Biochemist: This site on Rpo5, a DNA-directed RNA polymerase subunit from TACK group archaea, mixes tryptophans and valines with polar side chains and backbone groups. How can an antibody Fv cover the greasy parts while satisfying the polar ones?

The target is: MKKKIDILEHELVPKHEVLDPKEAAEVLKNLGLHPWQLPWISIDDPVVKAIGAKPGDIVRIYRKSPTAGTSIAYRYVVVDVTKKTEA

The starting binder is: VH: EVQLVQSGAEVKKPGASVKVSCKASGYTSLGAFIHWVRQAPGQGLEWIGGIYAYNGKAYYRRKFQGRVTMTADTSTSTVYMELSSLRSEDTAVYYCARNRFGRNKSPAPLYYWGQGTLVTVSS VL: DVQVTQSPSSLSASVGDRVTITCRSSQSLLNDFLDNAASWYLHKPGKAPQLLIYDASTRASGVPDRFSGSGSGTDFTLTISSLQPEDFATYYCLQSHMGGDTFGQGTKVEIK

Co-folded model of the target and the binder:
């Protein structure tokens, strides 16, 4: 009744963290990628808002699997909100 | 619908510079990467580089490093590509293209294309 | 530099034929994020290129189902199962790598 559900604590939402600029550069270098080669996540995504990510940040996502352990994904934060202007 | 409208054809002499514009319409954001691709007569498509307009960061193919500059003006939803020290082999149609928001872990494709801008470099 | 080579460079075919175009890069894609990084474009004179296939095998919106793509790593294939008159064009693959994006040299498909 009296709780705001913290989207970061929701059991169906994997852990997300914002990489600082130095770590982001190292990740891109180690992966051999430019930013546009990463999958994107919208600045309007509720989790992106909750963690304070800004356009151009890289977000690391941790997913747990009972059988495979932790898997890691990366997303590039974009402002591309196509829904309102696609008409 | 997203549309990319480019500036008109240019005729330049060797050694000059050219600046081509690409204005996005149909949405309010240049939050996607804008790429530049050219095609010289009788040749295939060649990727030049790309820019993320929101933060102004641009990335260039090594061949063009030092001769190309990409900039963005988010207030007018326009990106620019400037190519300097022009040579006759820079004669080409120059396209801007935009990624669409990615679906998977793979890079987003060049989904939206401008109409192309012919740049002719001749004596 | 990564080179991307298409085969064949040109071909002639009749309406209804099955056409297969291959795209190979000189370097392996180095990670899972680029494993299916190939995309295919159709280009006609006087028109902008048009996206056909991305993520190696996903058709872009509005692209007929006669177009299909497959492959991974360094080798990718575009197949047109039954060539139509409007499919006369030059086809390009695009592969992503650490130096940026590289187009193949193109495959010109001519209708007999």
């Amino acid at each position: 009744m009296k709780k705001k559900i913290d989207i970061l604590e929701h059991e169906l939402v994997p852990k997300h963290e914002v990489l600082d600029p130095k770590e982001a550069a190292e990740v891109l270098k180690n992966l051999g990628l430019h930013p546009w080669q990463l999958p994107w996540i919208s600045i309007d995504d509720p989790v992106v808002k909750a963690i304070g990510a800004k356009p151009g940040d890289i977000v690391r996502i941790y997913r747990k699997s009972p059988t495979a352990g932790t898997s890691i994904a990366y997303r590039y934060v974009v402002v591309d909100v196509t829904k309102k202007t696609e008409a | 619908e997203v549309q990319l409208v480019q500036s008109g054809a240019e005729v330049k002499k060797p050694g000059a510079s050219v600046k081509v514009s690409c204005k996005a319409s149909g949405y309010t954001s240049l939050g996607a990467f804008i790429h530049w691709v050219r095609q010289a007569p009788g040749q295939g498509l060649e990727w030049i580089g790309g820019i993320y307009a929101y933060n102004g960061k641009a990335y260039y193919r090594r061949k063009f490093q030092g001769r190309v500059t990409m900039t963005a003006d988010t207030s007018t939803s326009t990106v620019y590509m400037e190519l300097s020290s022009l040579r006759s082999e820079d004669t080409a149609v120059y396209y801007c293209a935009r990624n669409r928001f990615g679906r998977n872990k793979s890079p987003a494709p060049l989904y939206y294309w401008g109409q192309g801008t012919l740049v002719t470099v001749s004596s | 530099d990564v080179q991307v080579t298409q085969s064949p460079s040109s071909l002639s075919a009749s309406v209804g034929d099955r056409v297969t175009i291959t795209c190979r890069s000189s370097q392996s894609l180095l990670n899972d994020f680029l494993d299916n990084a190939a995309s295919w474009y159709l280009h006609k004179p006087g028109k902008a290129p048009q996206l056909l296939i991305y993520d190696a095998s996903t058709r872009a919106s509005g692209v007929p189902d006669r177009f299909s793509g497959s492959g991974s790593g360094t080798d990718f294939t575009l197949t047109i199962s039954s060539l139509q008159p409007e499919d006369f064009a030059t086809y390009y693959c695009l592969q992503s790598h650490m130096g940026g994006d590289t187009f193949g040299q193109g495959t010109k498909v001519e209708i007999k």

Structural biologist: All structures and binding effects here are computed estimates that only experiments could confirm. HC and LC mark the binder's heavy and light chains, and numbering runs sequentially along each chain.

Biochemist: Could HC Y27V with HC G102D cost the binder some grip?

Structural biologist: No, the predicted grip stays as before. HC Tyr27 rests on target Thr85, whereas valine only grazes Val81, and HC Asp102 loses glycine's faint contact with target Trp40. The salt bridge from HC Arg98 to target Asp80 also goes, suggesting it is dispensable. The start remains the parent sequence, which changes only when a mutant beats it.

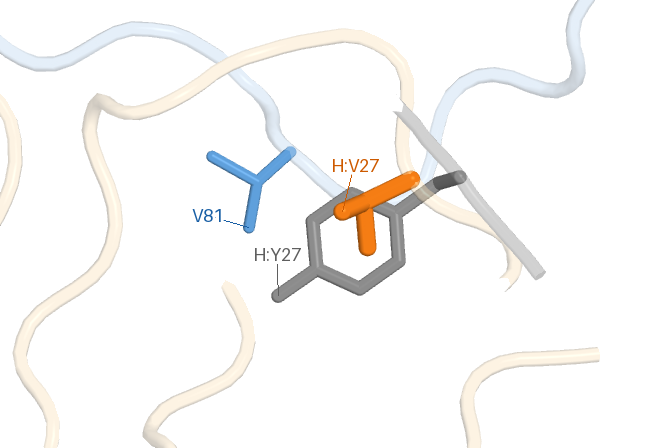
HC Y27V near target Val81, with the old binder overlaid on the new pose, the old side chain gray, the new one orange and the target blue. Only one of the repeated predictions is pictured each time, with dashes for its possible hydrogen bonds; the text counts only contacts that most of the models share.

Biochemist: Tighter or looser after HC G31N and HC N99V?

Structural biologist: Neither, really, by prediction. HC Asn31 settles against target Val79 and Val81, where glycine offers little, and HC Val99 keeps asparagine's contact with target Trp40. HC Ala32 leaves that ring, perhaps offsetting the added packing.

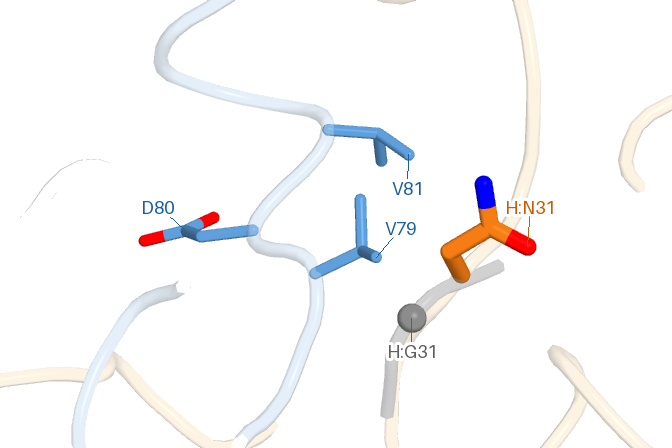
HC G31N beside target Val79, Asp80 and Val81.

Biochemist: Does the mutant with HC G26D and HC A32D bind more tightly than the parent sequence?

Structural biologist: No, computed binding is essentially unchanged. HC Asp26 gains only a glancing contact with target Lys84, and HC Asp32 lies against target Trp40 as alanine does. The HC Arg98 salt bridge again disappears.

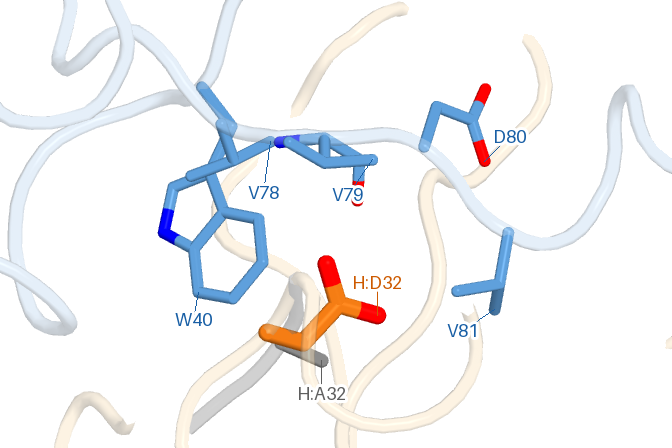
HC A32D with target Trp40 and Val78 through Val81.

Biochemist: Is the mutant with HC R100Y and LC G99N a poorer binder?

Structural biologist: No, it is modelled as equivalent. HC Tyr100 gives up arginine's marginal contacts with target Trp40 and Asp80, while LC Asn99 skims target His34 just as glycine does. Neither swap builds a substantial contact of its own.

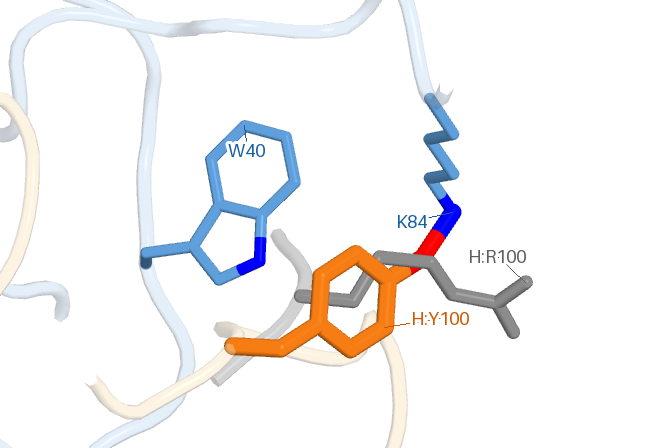
HC R100Y with target Trp40 and Lys84.

Biochemist: Is it true, as my colleague thinks, that HC Y54I with LC S96Y weakens binding?

Structural biologist: No, predicted binding is comparable. HC Ile54 keeps target Pro55 but loses the tyrosine's contact with Val79. LC Tyr96 leans on target Gln37, which serine hardly reaches, so gains and losses may cancel.

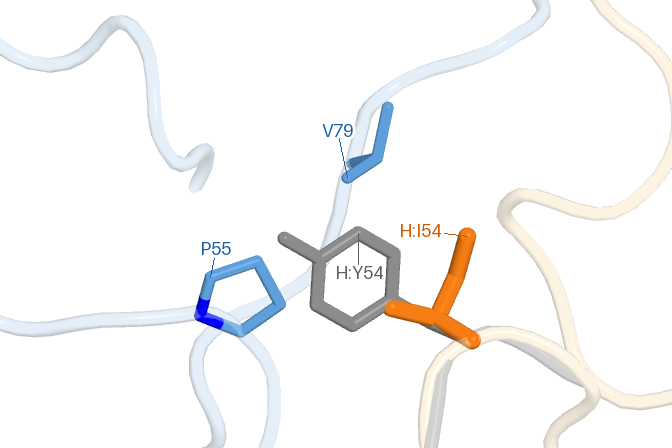
HC Y54I beside target Pro55 and Val79.

Biochemist: Assume HC Y59F and LC L34W are introduced. Is binding predicted to drop?

Structural biologist: No, it is predicted to stay level. HC Phe59 covers target His34, Pro35 and Trp36 without tyrosine's hydroxyl. LC Trp34 extends leucine's footprint on target Leu33 and Gln37 to Leu38 and Pro39, but HC Ala32 and HC Ala108 come off target Trp40.

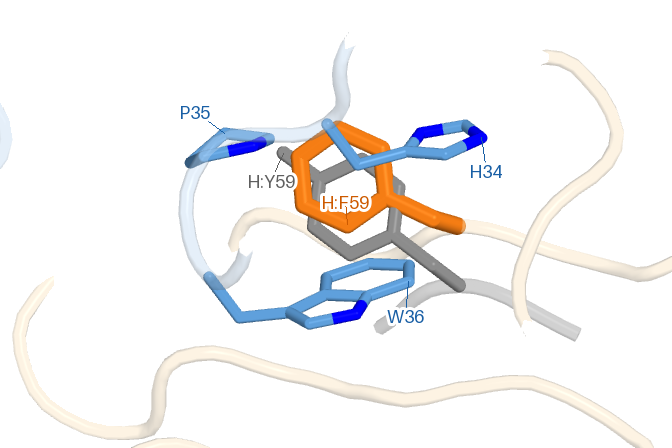
HC Y59F against target His34, Pro35 and Trp36.

Biochemist: Could HC Y59F loosen the grip when paired with HC R98K?

Structural biologist: No, the modelled grip holds steady. The phenyl ring again preserves tyrosine's packing. HC Lys98 keeps the positive charge but loses arginine's bridge to target Asp80, another hint that this ion pair contributes little.

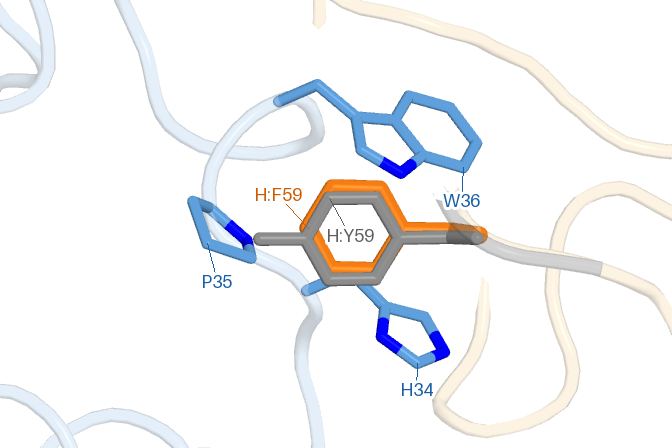
HC Y59F with target His34 through Trp36.

Biochemist: Tighter or looser after HC Y59L and LC G100N?

Structural biologist: Looser, by prediction, and without a reliable pose to explain why. Leucine may cover target His34 through Trp36 less well than a flat ring, or asparagine may crowd the spot where LC Gly100 approaches target His34 and Gln37.

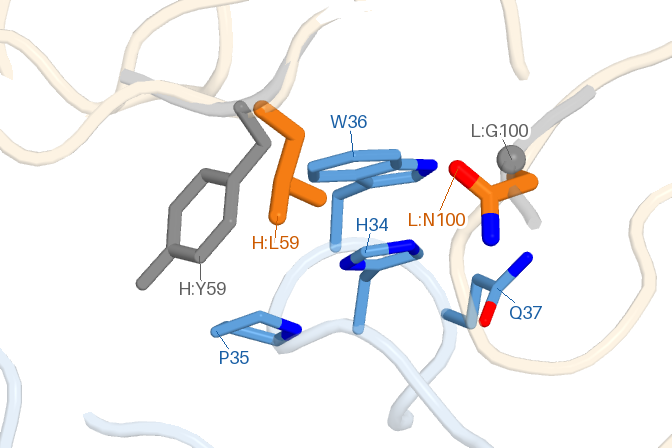
HC Y59L and LC G100N overlaid on the earlier pose, with target His34 through Gln37.

Biochemist: Does the mutant with HC G31Y and HC K105D bind more tightly?

Structural biologist: No, predicted binding is weaker. In the parent sequence, HC Gly31 brushes target Val78 through Asp80, and HC Lys105 brushes target Pro39. The mutant cannot be placed with confidence, so excess bulk and reversed charge are only possible causes.

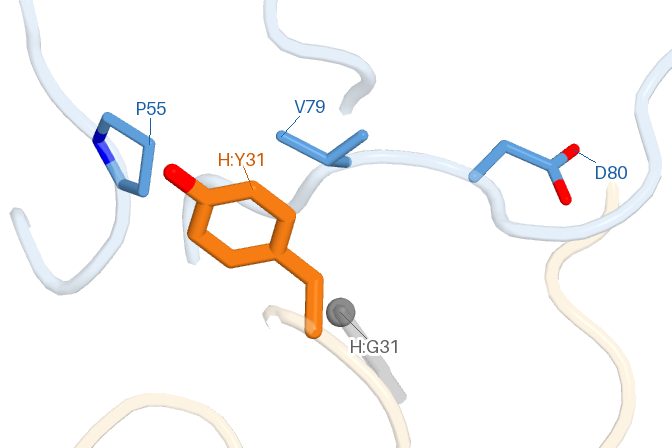
HC G31Y with target Pro55, Val79 and Asp80.

Biochemist: Do LC H97T and LC D101L make a poorer binder?

Structural biologist: No, a better one is predicted. LC Thr97 keeps histidine's hydrogen bond to target Gln37, made through the backbone. LC Leu101 trades aspartate's hydrogen bonds to target Trp36 and Gln37 for packing against Trp36. Covering an indole without burying a charge plausibly helps, though neither swap is isolated. Both enter the parent sequence.

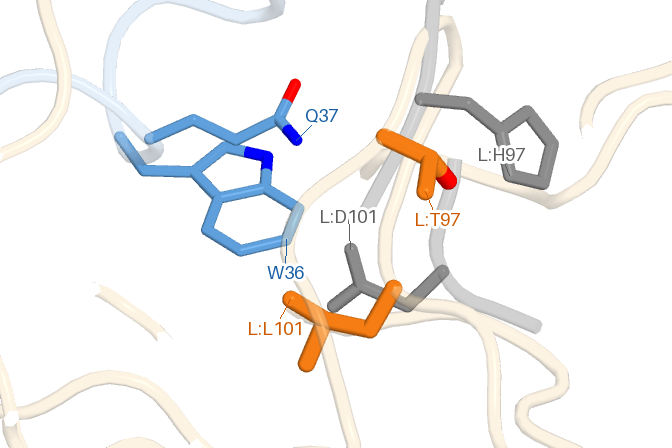
LC H97T and LC D101L beside target Trp36 and Gln37.

Biochemist: My colleague expects poorer binding from HC F33R with HC K105W. What is your opinion?

Structural biologist: The prediction agrees with your colleague. HC Phe33 sits against target Trp36, while HC Lys105 only skirts target Pro39 and Trp40. Replacing an aromatic contact with a charge could hurt, as could the added tryptophan's bulk, but no dependable pose emerges.

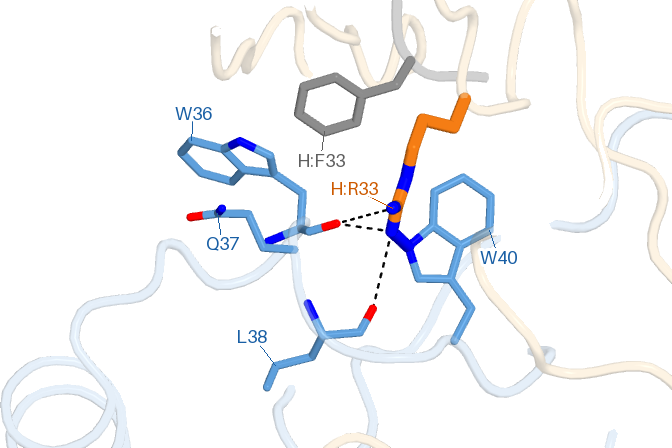
HC F33R with target Trp36, Gln37, Leu38 and Trp40.

Biochemist: Suppose HC Y59F comes with HC Y111D. Is binding predicted to drop?

Structural biologist: No, it is predicted to rise greatly. HC Phe59 retains the contacts with target His34 through Trp36, and HC position 111 has no stable target contact before or after. HC Ser106 gains a hydrogen bond to the backbone of target Gln37. Since the other mutants carrying HC Y59F stay level, an indirect effect of the aspartate is plausible, but the contacts hardly explain so large a gain. Both swaps carry forward.

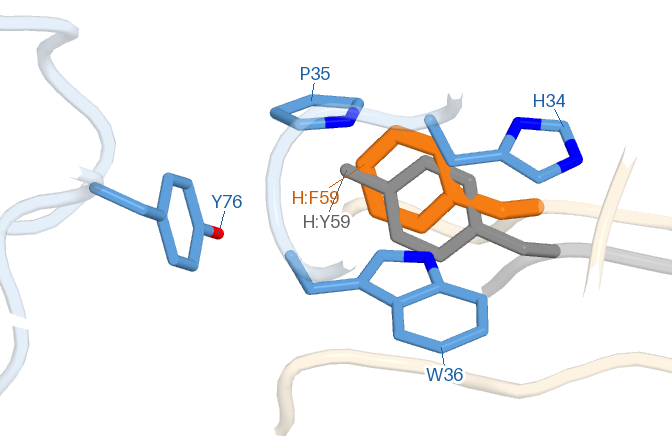
HC Y59F among target His34, Pro35, Trp36 and Tyr76.

Biochemist: Could HC G102R with LC S96P cost some grip?

Structural biologist: Yes, the computed grip loosens. LC Ser96 hydrogen-bonds to target Gln37 in this parent sequence, and proline, which lacks a donor, loses that contact. HC Arg102 grazes target Trp40 as glycine does. New backbone bonds from HC Asn104 and HC Lys105 to that tryptophan apparently fail to compensate.

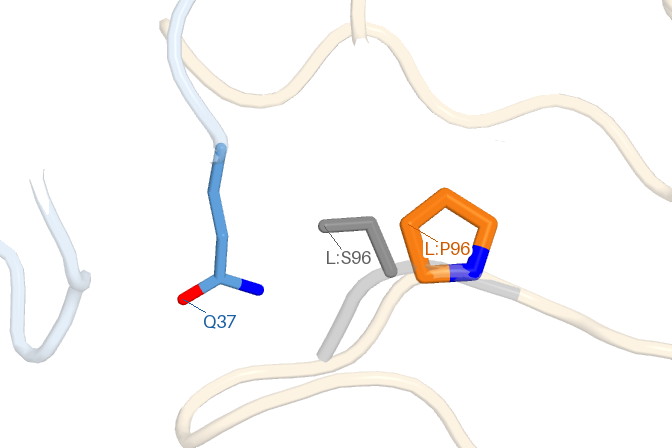
LC S96P beside target Gln37.

Biochemist: Tighter or looser after HC F59Y and LC M98G?

Structural biologist: Tighter, in the model. The restored HC Tyr59 covers the same three residues as phenylalanine. LC Met98 only skims target Leu31 through Leu33, and glycine keeps a light touch on Gly32, while HC Arg103 gains a salt bridge to target Asp45. Glycine may let its loop settle more comfortably, but the credit cannot be divided. Both swaps join the parent sequence.

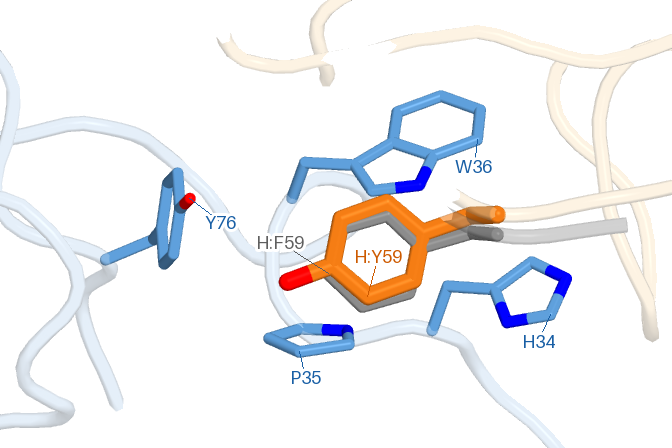
HC F59Y among target His34, Pro35, Trp36 and Tyr76.

Biochemist: Does the mutant with HC R98K and LC G100Y bind more tightly?

Structural biologist: No, predicted binding is far weaker. HC Lys98 loses arginine's packing against target Val81, and LC Tyr100 loses glycine's backbone hydrogen bond to target Gln37. Backbone bonds from LC Thr97 to target Gln37 and LC Gly99 to target Gly32 also vanish. An earlier mutant tolerates HC R98K, so I suspect the bulky tyrosine displaces this LC loop.

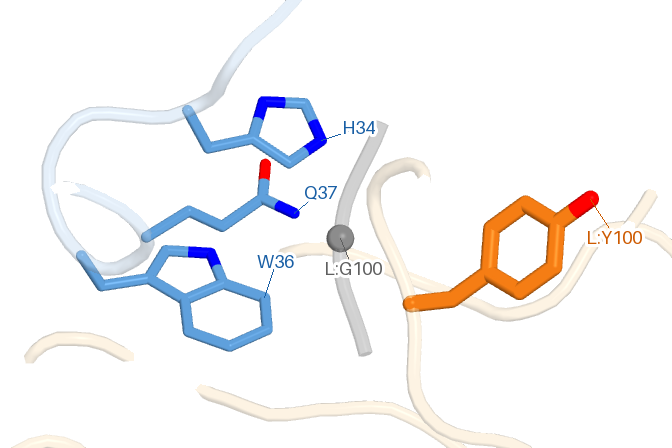
LC G100Y with target His34, Trp36 and Gln37.

Biochemist: Is the mutant with HC G102R and LC G99D a poorer binder?

Structural biologist: Yes, poorer by prediction. HC position 102 stays at the fringe of target Trp40, but LC Asp99 loses glycine's backbone bonds to target Gly32 and His34. Asparagine is tolerated there in the starting design, which lacks those bonds, so the cost may reflect the present loop geometry or the charge. HC G102R could also contribute.

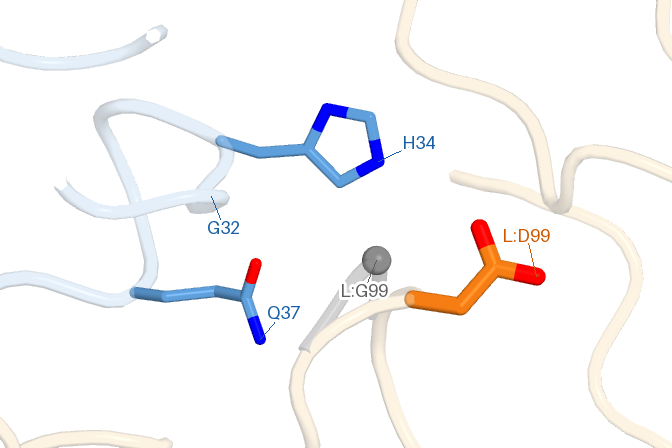
LC G99D with target Gly32, His34 and Gln37.

Biochemist: Is my colleague justified in expecting poorer binding from HC Y52T with LC F33I?

Structural biologist: Yes, modelled binding falls. HC Tyr52 spans target Pro55, Tyr76 and Val78 and hydrogen-bonds to the Val79 backbone, whereas threonine scarcely reaches Tyr76. LC Ile33 keeps phenylalanine's contacts with target Leu31 and Tyr74, making the lost tyrosine the likelier cause.

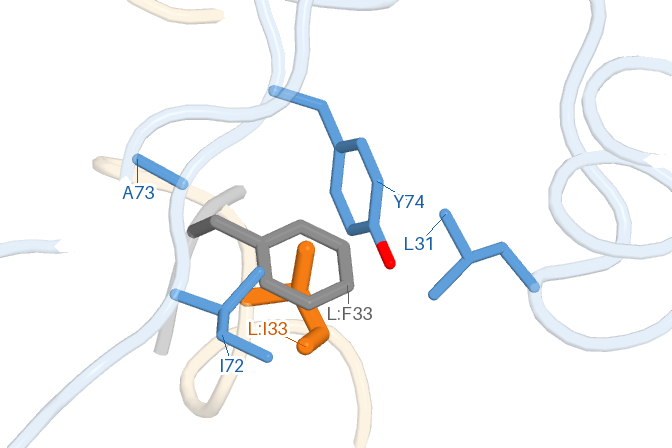
LC F33I with target Leu31, Ile72, Ala73 and Tyr74.

Biochemist: Assume HC P107G and LC D35G are introduced. Is binding predicted to drop?

Structural biologist: Yes, it is predicted to drop sharply. Neither position holds a lasting target contact before or after, so direct contacts cannot explain it. HC Phe33 and HC Asn99 leave target Trp40, and HC Phe101 shifts toward target Trp36 and Tyr76. The glycines may relax loop shapes that position other residues.

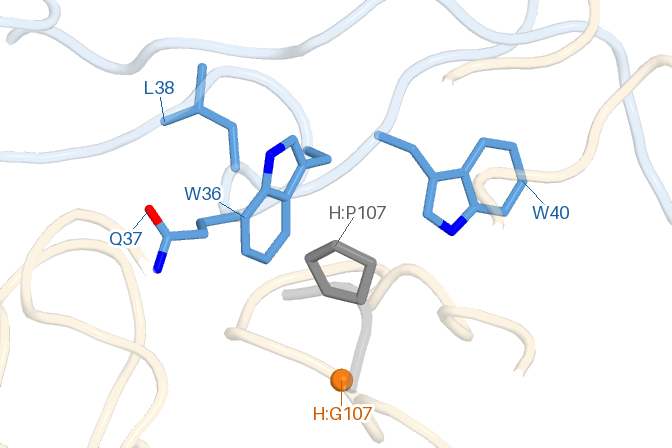
HC P107G with target Trp36, Gln37, Leu38 and Trp40.

Biochemist: Which design ranks highest overall?

Structural biologist: The one carrying HC Y111D, LC H97T, LC M98G and LC D101L, with HC position 59 back at tyrosine. It is predicted to bind far better than the start, with moderate confidence in its interface.

Its sequence is: VH: EVQLVQSGAEVKKPGASVKVSCKASGYTSLGAFIHWVRQAPGQGLEWIGGIYAYNGKAYYRRKFQGRVTMTADTSTSTVYMELSSLRSEDTAVYYCARNRFGRNKSPAPLDYWGQGTLVTVSS VL: DVQVTQSPSSLSASVGDRVTITCRSSQSLLNDFLDNAASWYLHKPGKAPQLLIYDASTRASGVPDRFSGSGSGTDFTLTISSLQPEDFATYYCLQSTGGGLTFGQGTKVEIK

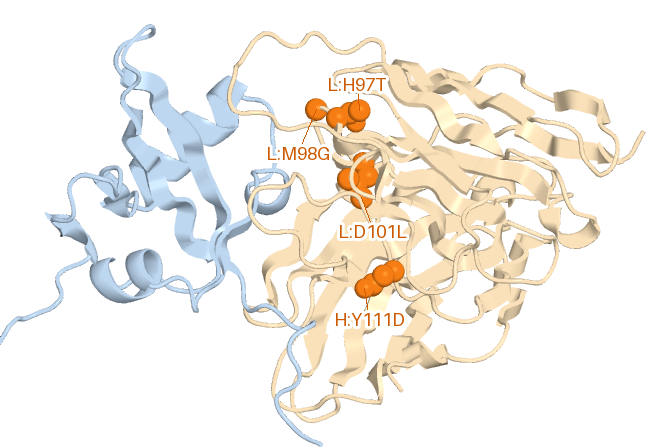
The whole final complex, with the target pale blue, the binder pale orange and side chains that differ from the start as orange spheres.

Biochemist: So what does this target want from a binder?

Structural biologist: The predictions favor largely aromatic and nonpolar cover for its tryptophans. HC Phe33, HC His35, HC Trp47, LC Leu101 and either tyrosine or phenylalanine at HC position 59 surround target Trp36. HC Phe33, HC Asn99 and HC Phe101 meet target Trp40. HC Tyr52 supplies both a ring and a hydrogen bond along target Tyr76 through Val79.

For target Gly32, His34 and Gln37, they favor a compact LC loop that hydrogen-bonds mostly through its backbone, with Ser96, Thr97 and glycines at 98 through 100. They also favor retaining HC Asp111, HC Pro107 and LC Asp35, which may act indirectly.

Because the swaps come in pairs, single-position preferences remain inferences. Still, the predictions argue against bulk or charge at LC positions 99 and 100, proline at LC position 96, and removing the rings at HC positions 33, 52 and 59.